The surface our nanobody covers is a mostly helical patch on a short subunit dehydrogenase from Pseudomonadota. One stretch presents arginines, another carries acidic side chains, and leucines and an alanine offer nonpolar ground among the charges. Every structure and binding effect here comes from computation, with nothing measured.

Here is the target: MSINGKVVLVTGAGQGIGRGIALRLARDGADIALVDLNDDKIKLVAEEVKALGRRAITIKADISVREEVFAAVNEAEKQLGGFDVIVNNAGISQTKNLLSVTSRK

And here is the starting nanobody: QVQLQESGGGLVQPGGSLRLSCAASGDISRFDIVGWYRQSPGKQRELVATILSDGTAHHVYSVKGRFTISRENAKNAWYLQMNSLKPEDTGVYYCHADTFGTDESWGQGTQVTVSS

We number sequentially along each chain, without an antibody scheme. At the start, binder Asp98 and Glu104 in CDR3 form salt bridges with target Arg19, and binder Asp32 in CDR1 pairs with target Arg27. Binder Phe100 lies against target Leu23, Arg24, Arg27 and Leu52. CDR2 covers target Ala51, while framework residues Tyr37, Gln44 and Leu47 meet the acidic stretch. We compare each nanobody mutant with the best design so far, the reference.

## Position 58

With His58 to Trp, interaction with the target is predicted to be strongly disfavoured. This CDR2 histidine rests against target Lys50 and Ala51, whereas the mutant has no reliable placement. The larger indole may simply not fit against that helix.

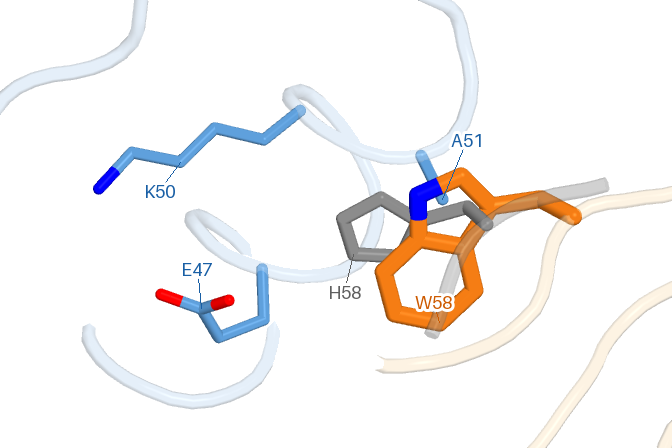
His58 to Trp, with the old side chain in gray, the new in orange, and target Glu47, Lys50 and Ala51 in blue. In every panel, a dashed line is a polar contact in that particular model; the text goes by what most predictions agree on, which may be fewer bonds.

## Positions 32, 33 and 100

For Asp32 to Asn, Ile33 to His and Phe100 to Leu, modelled binding seems far weaker than for the reference. No convincing complex emerges. We remove both the charge that pairs with target Arg27 and the ring beside it, though we cannot apportion blame among the mutations.

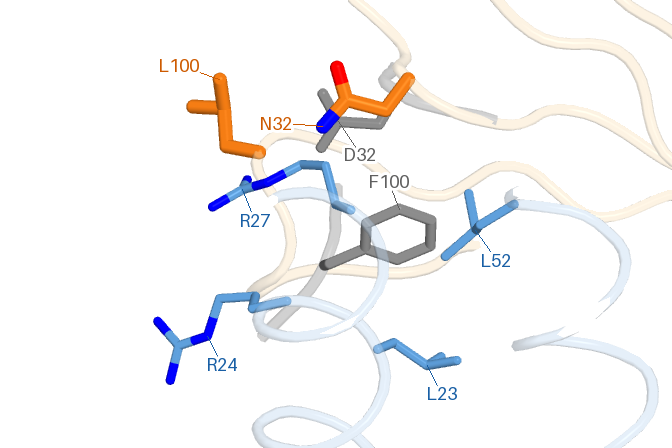
Phe100 to Leu and Asp32 to Asn, laid onto the reference pose by target Leu23, Arg24, Arg27 and Leu52.

## Positions 52 and 101

After Leu52 to Gln and Gly101 to Ser, predicted affinity stands about level with the reference. Both binder positions only graze the target before and after, which may explain the tolerance, although binder Thr50 loses its packing against target Ala51. We keep the starting design.

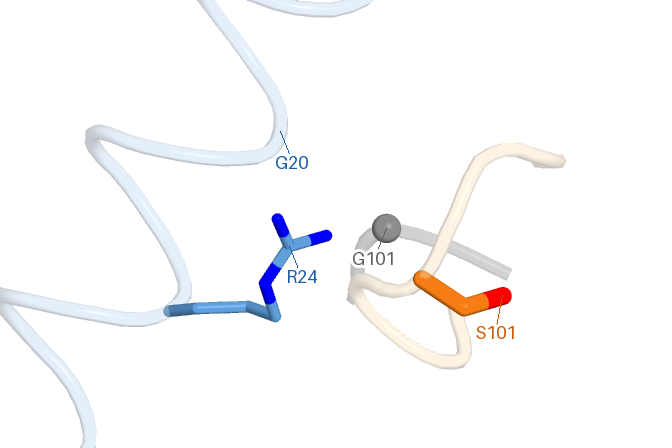
Gly101 to Ser near target Gly20 and Arg24.

## Position 98

Under Asp98 to Trp, we expect the interaction to be heavily disfavoured. The mutant cannot be placed with confidence, plausibly because a bulky, neutral ring replaces a carboxylate paired with target Arg19.

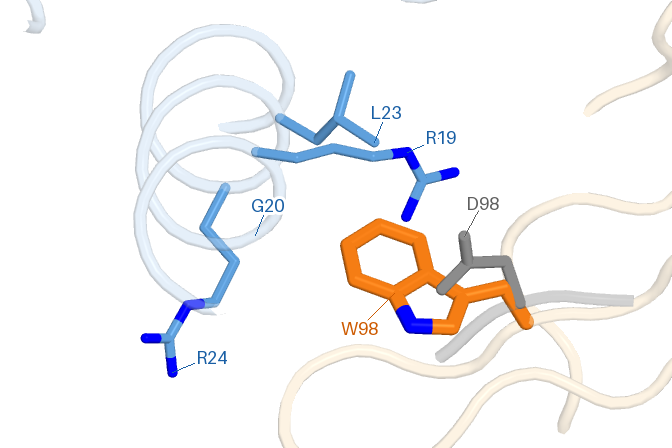
Asp98 to Trp, laid onto the reference pose by target Arg19, Gly20, Leu23 and Arg24.

## Position 33

Computed binding for Ile33 to Gly seems much weaker than for the reference. The isoleucine only brushes target Ala51 and Leu52, so contacts hardly explain why the complex becomes uncertain. Perhaps glycine leaves CDR1 too flexible.

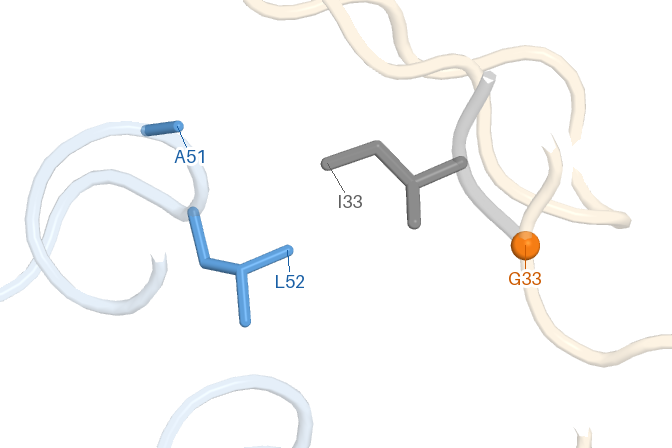
Ile33 to Gly beside target Ala51 and Leu52.

## Positions 58 and 100

After His58 to Phe and Phe100 to Pro, predicted affinity stands far below the reference. Both original rings lie against the target, and no dependable arrangement emerges without them. Phenylalanine lacks histidine's polar nitrogens and proline constrains the backbone; either could be responsible.

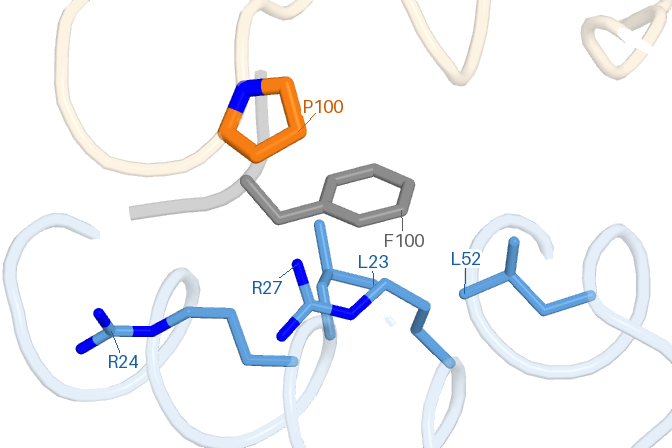
Phe100 to Pro, laid onto the reference pose by target Leu23, Arg24, Arg27 and Leu52.

## Positions 50, 58 and 101

With Thr50 to Val, His58 to Met and Gly101 to Leu, the modelled interaction is strongly disfavoured. We get no trustworthy complex. The first two mutations alter side chains covering target Ala51, while the third may crowd target Gly20 and Arg24.

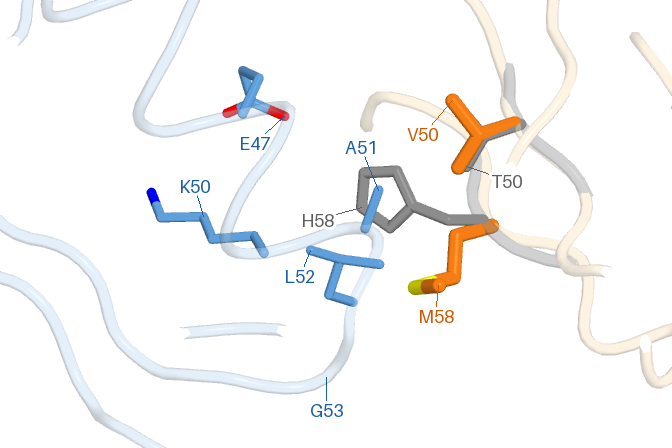
His58 to Met and Thr50 to Val, laid onto the reference pose near target Glu47, Lys50 and Ala51.

## Positions 33, 34 and 100

For Ile33 to Met, Val34 to Leu and Phe100 to Tyr, predicted binding seems stronger than for the reference. Tyrosine keeps the ring's contacts with target Leu23, Arg24, Arg27 and Leu52, and adds a backbone hydrogen bond with that Arg24. The binder's Leu52 also settles against the target's Leu52. Binder Met33 and Leu34 make no steady contact, so tyrosine is the tempting explanation, but they may help by shaping CDR1. We carry all three forward.

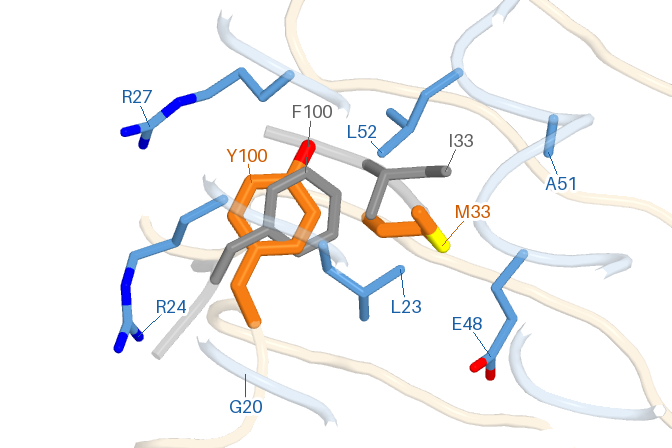
Phe100 to Tyr and Ile33 to Met near target Leu23, Arg24, Arg27, Glu48 and Leu52.

## Positions 33, 58 and 100

After Met33 to Arg, His58 to Met and Tyr100 to Glu, computed affinity stands far below our new reference. The mutant finds no clear seat. Glutamate might look attractive near target Arg24 and Arg27, but it probably cannot replace a ring against the leucines. The other mutations may also contribute.

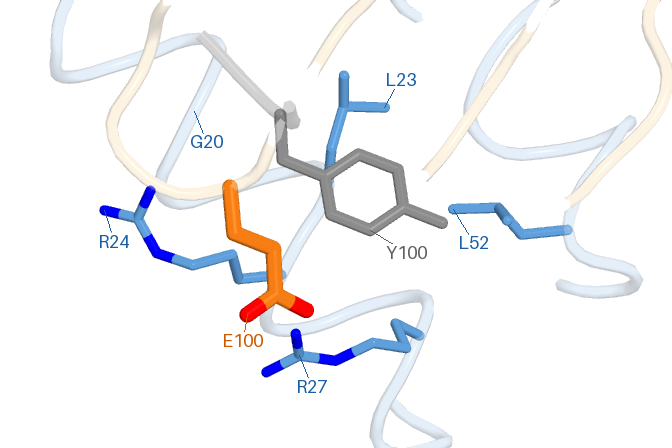
Tyr100 to Glu, laid onto the reference pose by target Leu23, Arg24, Arg27 and Leu52.

## Positions 33 and 100

Under Met33 to Val and Tyr100 to Trp, interaction is predicted to be greatly disfavoured. The placement becomes unreliable even though position 100 stays aromatic. Tryptophan may be too large for tyrosine's site, or the branched valine may disturb CDR1.

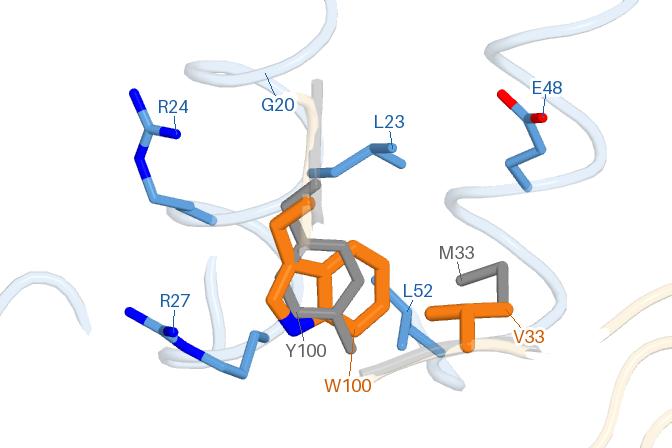
Tyr100 to Trp and Met33 to Val, laid onto the reference pose near target Leu23, Arg24, Arg27 and Glu48.

## Positions 98, 100 and 102

For Asp98 to Glu, Tyr100 to Phe and Thr102 to Ser, modelled binding seems far weaker than for the reference. These conservative changes leave no credible complex. Phenylalanine fits in the starting design, and the threonine only skims target Arg24, so we might suspect that the longer acid pairs poorly with target Arg19. This mutant does not isolate that effect.

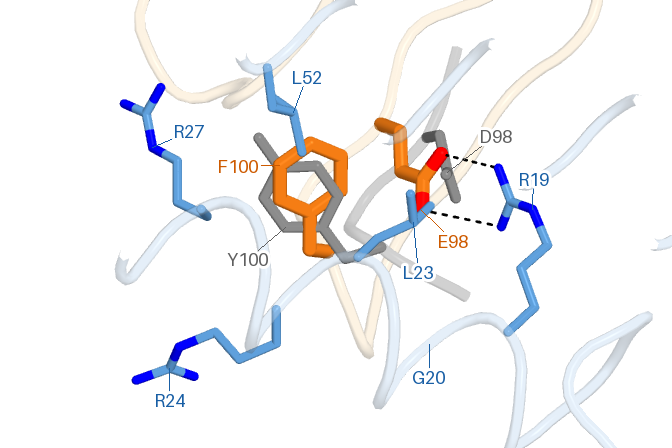
Tyr100 to Phe and Asp98 to Glu near target Arg19, Leu23, Arg24 and Arg27.

## Positions 96 and 102

After His96 to Tyr and Thr102 to Gln, expected affinity stands far below the reference. The original residues make only glancing contact with target Arg19 and Arg24, respectively, which says little about why no firm placement emerges. Both replacements are larger, so crowding is possible.

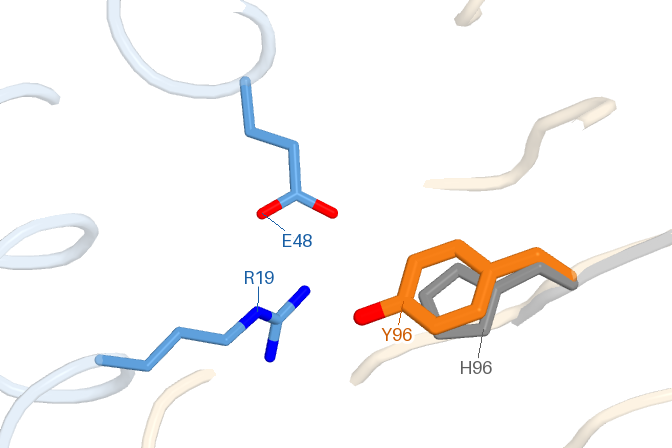
His96 to Tyr, laid onto the reference pose by target Arg19 and Glu48.

## Positions 58 and 98

With His58 to Arg and Asp98 to Leu, the computed interaction is disfavoured. The arginine forms a salt bridge with target Glu47 and lies along target Lys50 and Ala51, but the leucine gives up the bridge to target Arg19. The nanobody shifts: its Asp32 and Gly101 gain contacts with target Arg27, while its Tyr100 comes away from target Leu23, Arg27 and Leu52. Apparently the gains do not repay those losses.

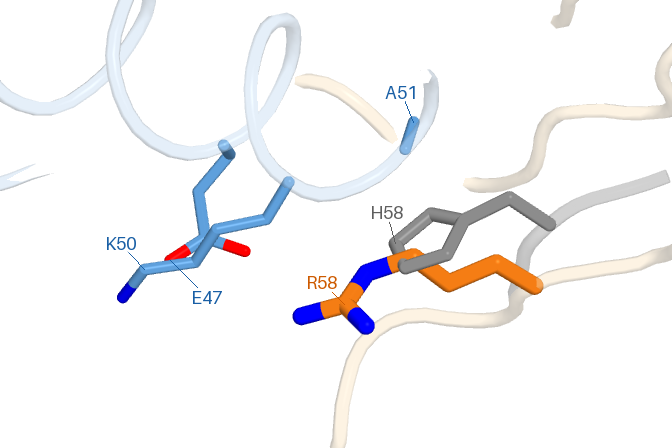
His58 to Arg beside target Glu47, Lys50 and Ala51.

## Position 99

Predicted binding for Thr99 to Asn seems stronger than for the reference. Neither side chain touches the target steadily, so contacts offer no explanation. Asparagine might favour a loop shape that suits its neighbours, binder Asp98 and Tyr100. This mutant becomes the reference.

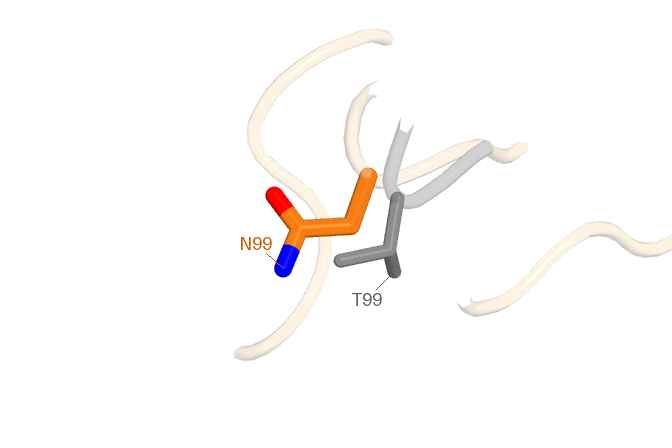
Thr99 to Asn, with no target residue close enough to draw.

## Positions 30 and 101

After Arg30 to Ser and Gly101 to Ser, modelled affinity stands above the reference. Position 30 makes no lasting contact either way, and binder Ser101 only grazes target Gly20. Elsewhere, binder Asp32 and Asp54 gain salt bridges to target Arg27, and binder Met33 meets target Glu48, although binder Tyr100 loses its backbone hydrogen bond. Removing a positive charge may ease the approach to the target's arginines. Ser101 appeared earlier in a neutral mutant, which hints at Ser30 without proving it. We keep both.

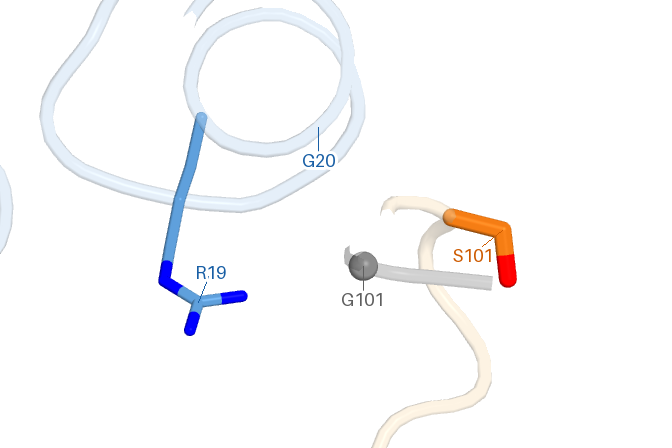
Gly101 to Ser near target Arg19 and Gly20.

## Positions 33 and 98

Under Met33 to Leu and Asp98 to Leu, interaction is predicted to be strongly disfavoured. No well-defined complex remains. The aspartate sits near the like charge of target Glu48, but any relief from removing it seems outweighed by losing the bridge to target Arg19, methionine's packing against that Glu48, or both.

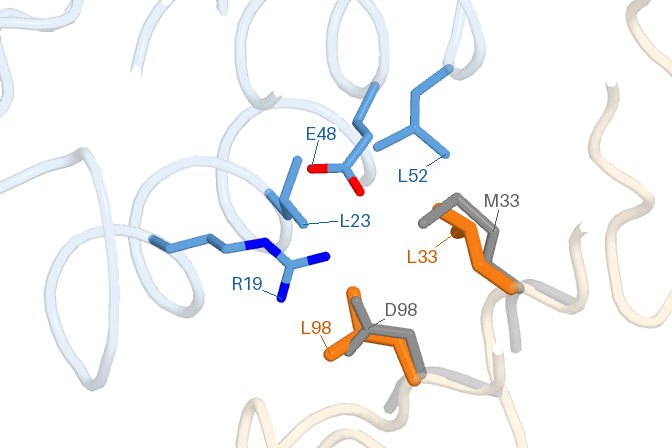
Met33 to Leu and Asp98 to Leu, laid onto the reference pose by target Arg19, Leu23, Glu48 and Leu52.

## What this target wants

Our best design combines Arg30 to Ser, Ile33 to Met, Val34 to Leu, Thr99 to Asn, Phe100 to Tyr and Gly101 to Ser. It is predicted to bind far better than the start, with a confidently modelled interface.

Here is its sequence: QVQLQESGGGLVQPGGSLRLSCAASGDISSFDMLGWYRQSPGKQRELVATILSDGTAHHVYSVKGRFTISRENAKNAWYLQMNSLKPEDTGVYYCHADNYSTDESWGQGTQVTVSS

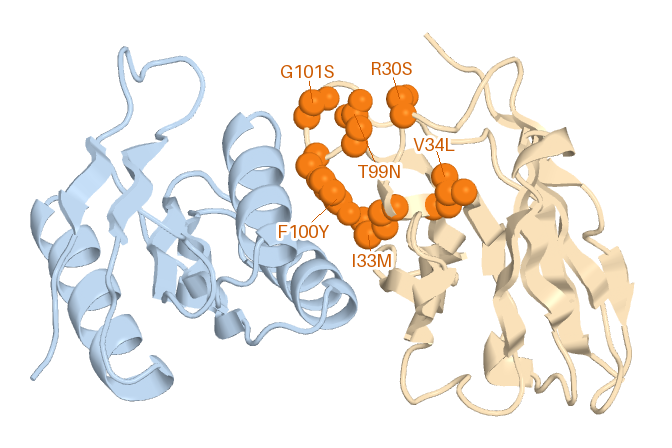
The whole final complex, with the target pale blue, the binder pale orange, and side chains that differ from the start as orange spheres.

The predictions favour acids facing the target's arginines: binder Asp98 and Glu104 at target Arg19, and binder Asp32 and Asp54 at target Arg27. They favour a six-membered aromatic ring at binder position 100, tyrosine in our best design, lying among the target's leucines and arginines. Binder His58 covers target Ala51, and binder Met33 and Leu52 add packing. Binder Tyr37 hydrogen bonds to target Glu48, though it, like Glu104 and Asp54, is never varied.

Away from direct contact, the predictions favour Asn99 in the binder and, less certainly, Ser30. They argue against glycine at 33 and tryptophan at 58 or 98. With the caution that combined mutations require, we would also avoid other replacements of His58 or Asp98, enlarging positions 96 and 102 together, and exchanging the ring at 100 for an aliphatic, charged or bulkier side chain.